The target was an anti-sigma factor antagonist from Streptomyces.

Target sequence: MIQPRPLTVDHTSDRRGTLLTLCGELDYEATGCVQEALRHVRLSAGERLVLDLSAVTFCDSNGVTLLVGAHRTARAQDADLAVTGLLPPVAKVLRITGLDTVLAVYGTPEEAFADVP

Starting nanobody, numbered sequentially along the chain: QVQLQESGGGLVQAGGSLRLSCAASGSLSSFIRLGWYRQAPGKQRELVAVIILDVIRYADSVKGRFTISRDNAKNTVYLQMDSLRPEDTAVYYCNALGLSSSFADYWGQGTQVTVSS

Predicted starting complex, target first:
């Protein structure tokens, strides 16, 4: 009866960029869902891709690869990536990898969009 | 198991140049972080240069003199060291953080750089 629920991604347009709200685990099973969501991201230069990770409870090496993909998607469109709502397991992964020194980190999507130059 | 092998160290006079190479036994795309550290006798190992995603960072003491780069086709990371000073004398270590095995940290054996005045 109880099975791991697949990660979900919800896409919301904002004046200053795009918000993707992720819910679940950032692992191998999330690959297709996240990559498909990223294919539809459209950003103008100077805008921001924001990932709300407040409902993401797990991140392994596959998850880091997906975050790298999100970063590259934003940079290819002359935008940047911000992440928000990091729970402790995910925050630890970003700290171990050093991603917390290169990605913009905020508490909420509102904060991330407010800080767009 | 990834192996890192440094080369290019040696003795050079102050003001000279050296290029260090670090050959990896696997693809560089499998690493989230690639870098160079150094350790002088009696001192702690310190960061020299690092690549995380597409962001390059340098220690203040080497900015403008050292350049980190990589060649993905050769699975090799380079450190170009110009305007060398006696205080750059140290063992230089290649470092890579892998995505597998919960972010395994790999180190080379080190290569000696000696800068004579």
């Amino acid at each position: 009866m109880i099975q791991p629920r697949p990660l979900t991604v919800d896409h919301t347009s904002d004046r200053r960029g795009t918000l993707l709200t992720l819910c679940g685990e950032l692992d191998y099973e999330a690959t297709g869902c996240v990559q498909e969501a990223l294919r539809h991201v459209r950003l103008s230069a100077g805008e921001r891709l924001v990932l709300d990770l407040s409902a993401v409870t797990f991140c392994d090496s596959n998850g880091v690869t997906l975050l790298v993909g999100a970063h590259r998607t934003a940079r290819a469109q002359d935008a940047d990536l911000a992440v928000t709502g990091l729970l402790p397991p995910v925050a630890k992964v970003l700290r171990i990898t050093g991603l917390d020194t290169v990605l913009a980190v905020y508490g909420t999507p509102e904060e991330a969009f407010a800080d767009v130059p | 198991q990834v192996q890192l092998q440094e080369s290019g160290g040696g003795l050079v006079q102050a003001g000279g140049s050296l290029r260090l190479s670090c050959a990896a036994s696997g693809s560089l795309s499998s690493f989230i972080r690639l870098g160079w550290y150094r350790q002088a006798p009696g001192k702690q190992r310190e960061l020299v240069a690092v690549i995380i995603l597409d962001v390059i960072r340098y220690a203040d003491s080497v900015k403008g003199r050292f350049t980190i780069s990589r060649d993905n086709a050769k699975n090799t990371v380079y450190l170009q060291m110009d305007s060398l000073r006696p205080e750059d004398t140290a063992v230089y270590y290649c470092n890579a953080l892998g995505l597998s095995s919960s972010f395994a940290d790999y180190w080379g054996q080190g290569t000696q750089v000696t800068v004579s005045s």

All structures and binding outcomes here were predicted by computer, and none was measured.

Step 1 was p.Arg57Ile, in CDR2. Relative to the starting design, which served as the first reference, predicted affinity was lowered. Arg57 had formed a hydrogen bond to the backbone of target Thr101, which an isoleucine side chain cannot make. The variant could not be placed reliably on the target, so the loss of that bond was only a possible explanation. The edit was dropped.

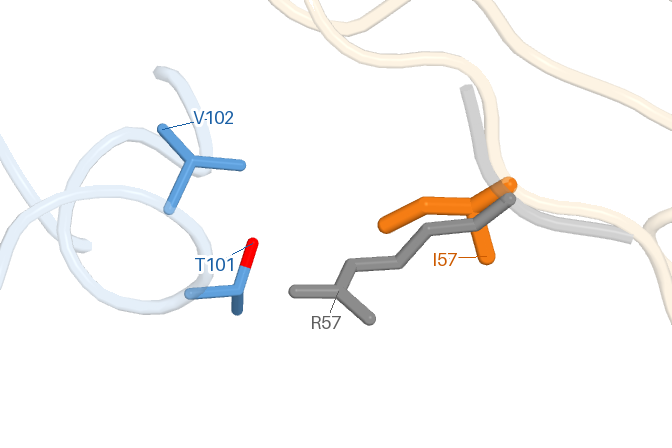
The p.Arg57Ile variant laid onto the earlier design's pose, with the old side chain in gray, the new one in orange and target Thr101 and Val102 in blue. Throughout, dashed lines are the polar contacts of just the one model drawn; the text follows the consensus of the predictions, so the two can differ.

The bottom line on step 2, p.Leu99Lys in CDR3, was greatly improved predicted binding. The binder's leucine had packed on target Val64 and made a backbone hydrogen bond to target Ser61. Lysine kept the bond and packed against Ser61 instead, with no salt bridge to account for the gain.

Elsewhere, binder Ile32 gained contact with target Ser61, and binder Leu53 with target Val64 and Thr65. Binder Ile52 left target Val102, binder Phe103 left target Val64, and binder Asp54 lost its hydrogen bond to target His71. A flexible side chain with a polar tip may have suited this spot and let the loops settle differently. This design became the reference.

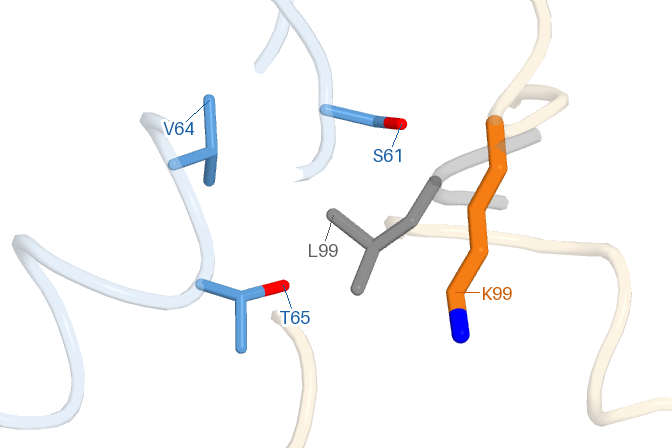
The p.Leu99Lys edit beside target Ser61, Val64 and Thr65.

Carrying p.Leu97Ser in CDR3, the binder of step 3 was predicted to attach far less firmly. Leu97 had rested against target Ile96 and Thr97. A small, polar serine would probably cover that largely nonpolar patch poorly, although the variant's modelled position was too uncertain to show this. Leucine stayed.

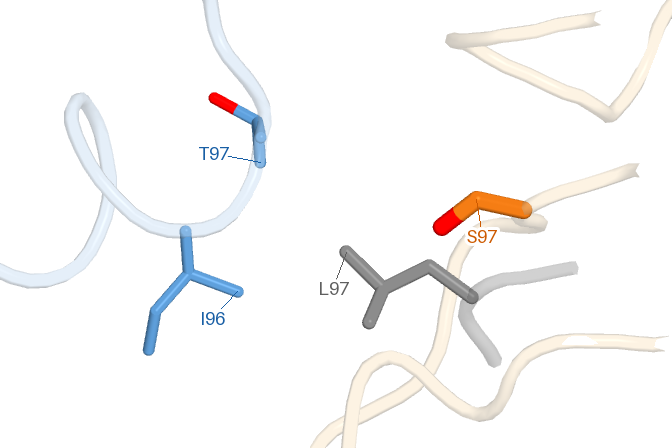
The p.Leu97Ser edit beside target Ile96 and Thr97.

The p.Ile52Thr mutant of step 4 was expected to bind less avidly than the reference. In CDR2, Ile52 had packed on target Gly98 and Leu99. Threonine kept the Leu99 contact and hydrogen-bonded to the backbone of target Thr97. Binder Val55 also reached target Val68, while binder Arg57 lost its bond to target Thr101. The new polar contact apparently did not repay the loss of hydrophobic bulk, and the edit was discarded.

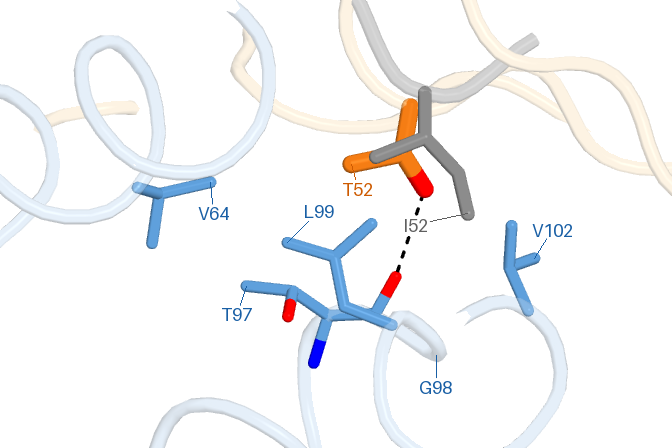
The p.Ile52Thr edit among target Val64, Thr97, Gly98, Leu99 and Val102.

In step 5, p.Leu53Thr probably left the binder holding on about as tightly, according to the prediction. This CDR2 leucine had spanned Val64, Thr65 and Val68 on a target helix, whereas threonine touched only Val68. The extra reach of leucine therefore seemed dispensable. With nothing gained, the reference kept Leu53.

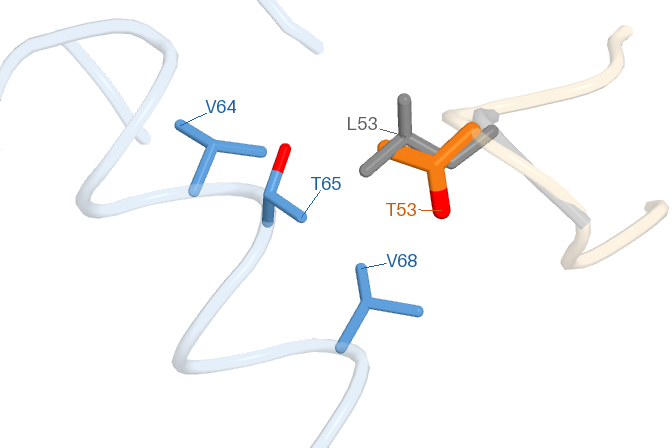
The p.Leu53Thr edit against target Val64, Thr65 and Val68.

In a word, the prediction for step 6, p.Val55Ile in CDR2, was better. Valine had contacted only target Val102, while isoleucine, longer by one carbon, also reached target Val68 and His71. Bridging these helical residues plausibly buried more nonpolar surface, and the gain came even though binder Arg57 lost its hydrogen bond to target Thr101. Ile55 joined Lys99 in the new reference.

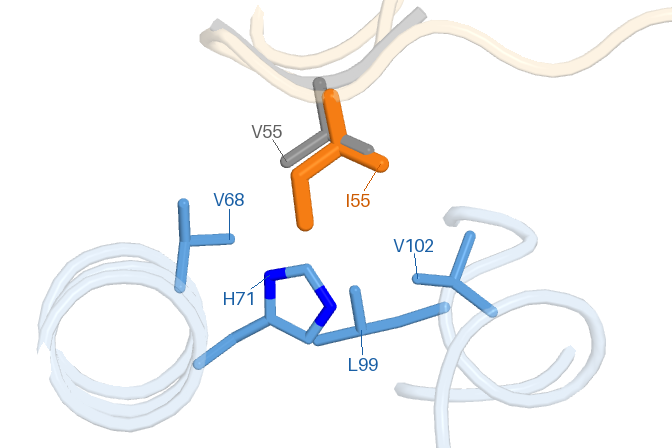
The p.Val55Ile edit among target Val68, His71, Leu99 and Val102.

Step 7 was p.Asp54Ser, also in CDR2. Relative to the reference, computed affinity was neither clearly raised nor lowered. Asp54 had by then formed a salt bridge with target Arg72, and serine replaced it with a hydrogen bond to the same residue. A neutral polar partner thus appeared to serve about as well as a charged one. Asp54 was retained.

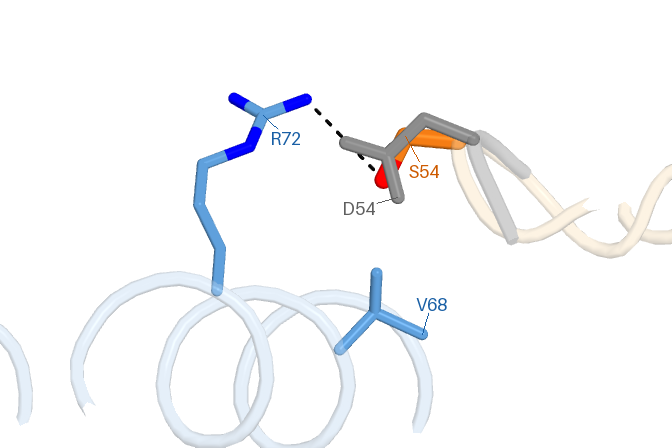
The p.Asp54Ser edit beside target Val68 and Arg72.

Step 8, p.Leu53Pro, came down to poorer predicted binding. Proline kept the contact with target Val68 and gave up target Val64 and Thr65. Threonine had done the same without penalty, so the contacts did not explain the difference. Proline's rigid ring and missing backbone amide hydrogen may have disturbed CDR2. The edit was not kept.

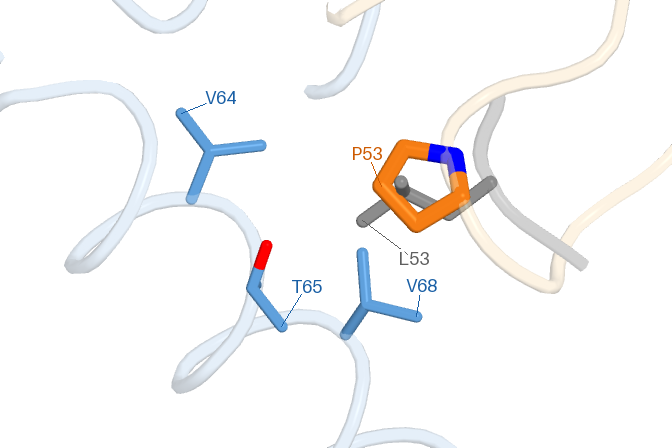
The p.Leu53Pro edit against target Val64, Thr65 and Val68.

With p.Phe103Ile in step 9, the binder was modelled as attaching much less firmly. The CDR3 phenylalanine had lain across target Asp60, Ser61, Val93, Ile96 and Thr97, and isoleucine reached only Ile96. Binder Arg57 regained its bond to the backbone of target Thr101 without making up the loss. Hydrophobic character alone seemed insufficient where a broad, flat ring had sat, and Phe103 stayed.

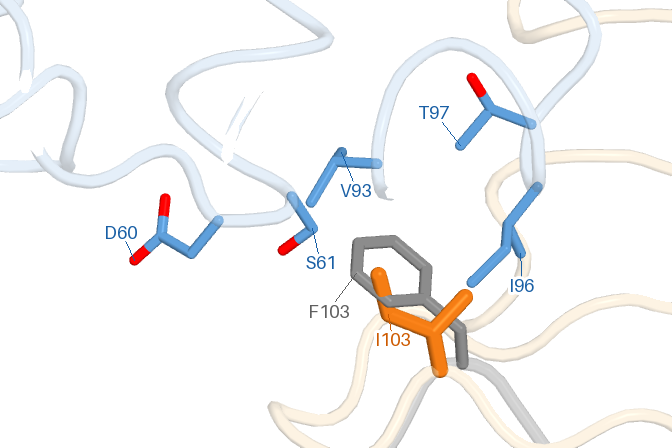
The p.Phe103Ile edit among target Asp60, Ser61, Val93, Ile96 and Thr97.

The p.Ile32Tyr mutant of step 10 was predicted to bind far less avidly than the reference. Ile32, in CDR1, had sat against target Ser61 and Val64. No dependable bound arrangement emerged for the variant, so it remained an inference that tyrosine was too bulky for the space. The reference was unchanged.

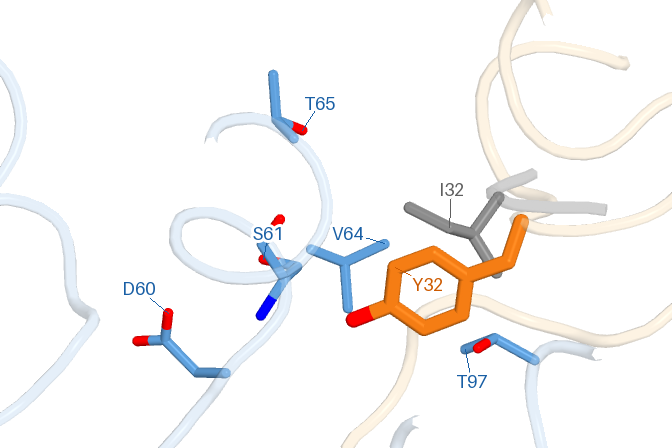
The p.Ile32Tyr edit among target Asp60, Ser61, Val64, Thr65 and Thr97.

Step 11, p.Arg57Gln, most likely left binding about as tight, as computed. In this reference Arg57 no longer bonded to target Thr101 and simply leaned on target Val102, as glutamine also did. The positive charge thus looked unnecessary. Together with the isoleucine result, this suggested a preference for a long, polar side chain, though the two edits were made on different references. Arg57 was kept.

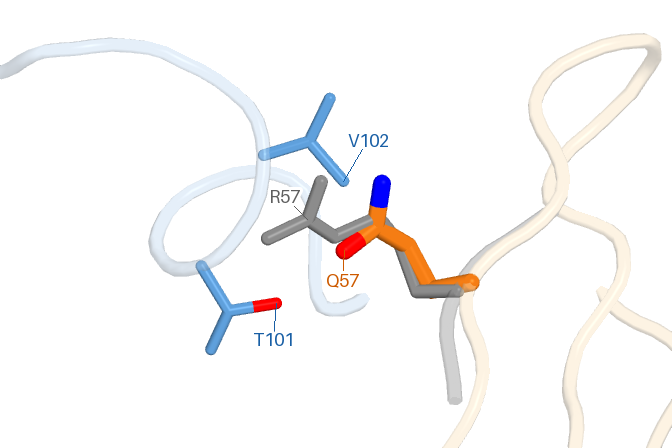
The p.Arg57Gln edit beside target Thr101 and Val102.

Summed up in a word, the predicted outcome of step 12, p.Ser101Pro in CDR3, was better. Neither serine nor proline made lasting contact with the target, but the neighbouring binder Ser100 now packed on target Asp60 and formed hydrogen bonds with target Ser61 that involved the backbone of each. Binder Lys99 lost its backbone bond to Ser61, and binder Phe103 withdrew from Asp60 and Ser61. Proline may have acted indirectly, holding the loop in a shape that presented Ser100 to the target. The edit was carried into the reference.

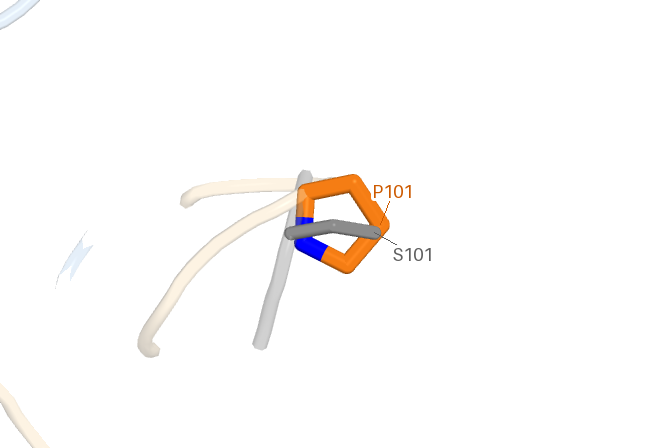
The p.Ser101Pro edit, with no target residue near enough to be drawn.

Step 13 was p.Ile55Arg. Against the reference, predicted affinity was sharply lowered. Isoleucine had bridged target Val68, His71 and Val102, while arginine kept only Val68 and brought its positive charge close to target Arg72. Lost packing and charge repulsion probably both contributed. Ile55 remained.

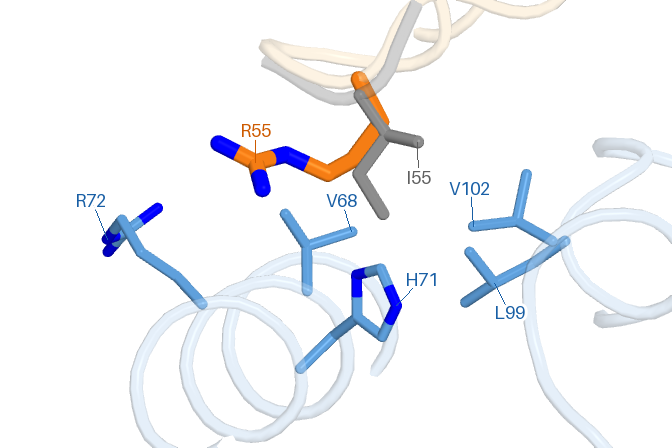
The p.Ile55Arg edit among target Val68, His71, Arg72, Leu99 and Val102.

The verdict on step 14, p.Phe103Tyr, was that predicted binding was essentially unaffected. Phenylalanine had contacted target Val93, Ile96 and Thr97, and tyrosine kept only Ile96. Binder Ile52 gained target Val102, while binder Leu97 lost target Thr97. Isoleucine at 103 had also been left with Ile96 alone and had fared far worse, so the aromatic ring may have mattered in a way the contacts did not capture. The reference kept phenylalanine.

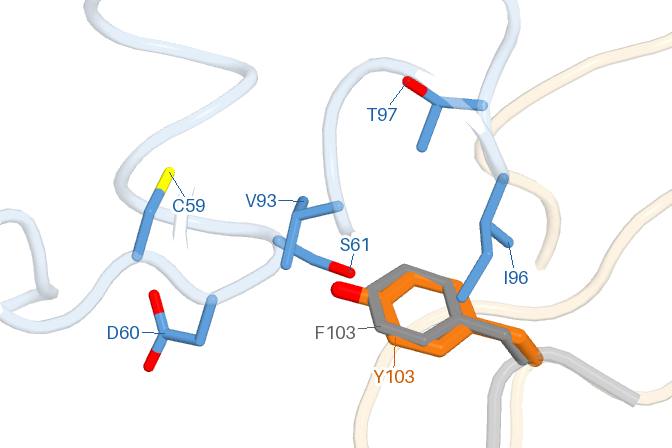
The p.Phe103Tyr edit among target Cys59, Asp60, Ser61, Val93, Ile96 and Thr97.

Carrying p.Leu97Ala, the binder of step 15 was expected to attach less firmly. Leucine had covered target Ile96 and Thr97, whereas alanine made no persistent contact. Both small replacements at this position had now fallen short, which pointed to a need for nonpolar reach, and serine's polarity may have explained its larger penalty. The edit was dropped.

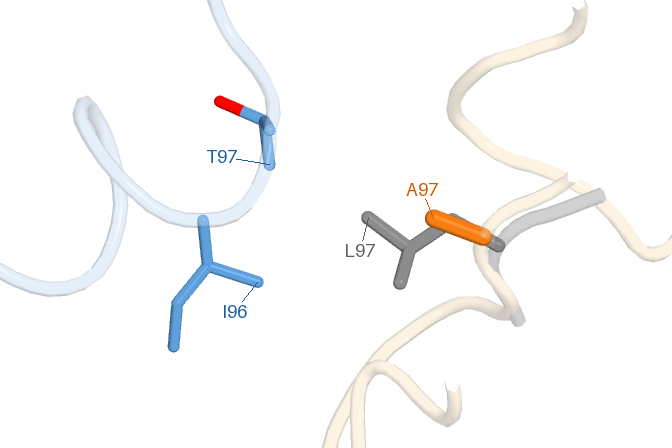
The p.Leu97Ala edit beside target Ile96 and Thr97.

The p.Ile32Lys mutant of step 16 was computed to bind much less avidly than the reference. Ile32 had packed on target Ser61, Val64 and Thr97. Lysine kept Ser61 and hydrogen-bonded to target Thr65, but left Val64 and Thr97. Nearby, binder Ser100 took over from binder Lys99 in packing on Ser61. As with tyrosine, the result suggested a site suited to a compact hydrophobic side chain, and isoleucine stayed.

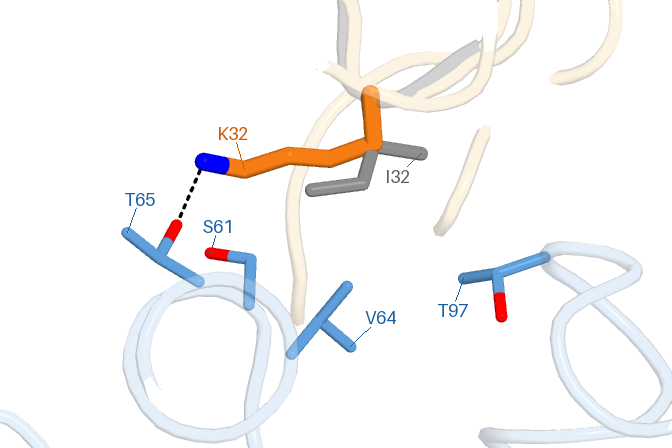
The p.Ile32Lys edit among target Ser61, Val64, Thr65 and Thr97.

In step 17, p.Phe103Lys probably left the binder holding on far less tightly, by the prediction. Where the ring had covered target Val93, Ile96 and Thr97, lysine only grazed Ile96. Binder Ser100 also lost its packing on target Asp60 and its backbone-mediated bonds with target Ser61. A charged, flexible chain seemed both to suit this nonpolar patch poorly and to unsettle the adjoining part of CDR3. The edit was discarded.

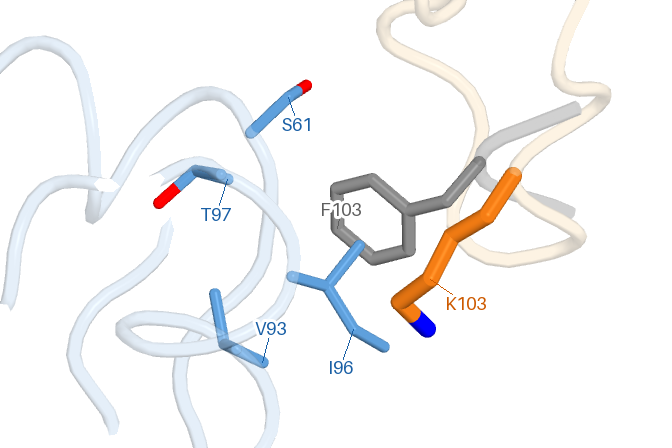
The p.Phe103Lys edit among target Ser61, Val93, Ile96 and Thr97.

The best design overall was the reference set in step 12, p.Val55Ile + p.Leu99Lys + p.Ser101Pro. It was predicted to bind far better than the starting nanobody, and its interface was modelled with confidence.

Final sequence: QVQLQESGGGLVQAGGSLRLSCAASGSLSSFIRLGWYRQAPGKQRELVAVIILDIIRYADSVKGRFTISRDNAKNTVYLQMDSLRPEDTAVYYCNALGKSPSFADYWGQGTQVTVSS

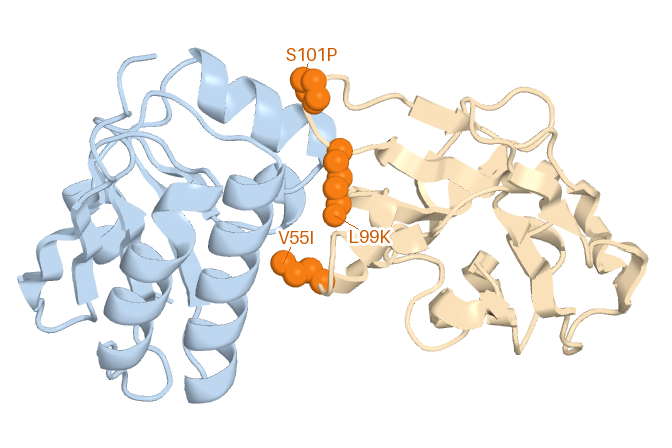
The whole final complex, with the target in pale blue, the binder in pale orange and the side chains that differ from the start as orange spheres.

The predictions favored a binder that covered the target's largely nonpolar helical surface with well-fitted hydrophobic side chains. That meant a compact isoleucine at binder position 32 against target Ser61, Val64 and Thr97, leucine at 97 against target Ile96 and Thr97, and an aromatic ring at 103 beside target Ile96. In CDR2, they favored isoleucine at 52 against target Gly98 and Leu99, and isoleucine at 55 across target Val68, His71 and Val102. In CDR3, they preferred lysine at 99 and proline at 101, with binder Ser100 hydrogen-bonding to target Ser61.

There was more freedom at binder positions 53, 54 and 57, which accepted threonine, serine and glutamine, respectively, as single edits. The predictions argued against positive charge at 32, 55 or 103, a bulky ring at 32, a small residue at 97, threonine at 52, proline at 53, and isoleucine at 57 or 103. At both 32 and 52, they favored keeping hydrophobic packing over trading it for a new hydrogen bond.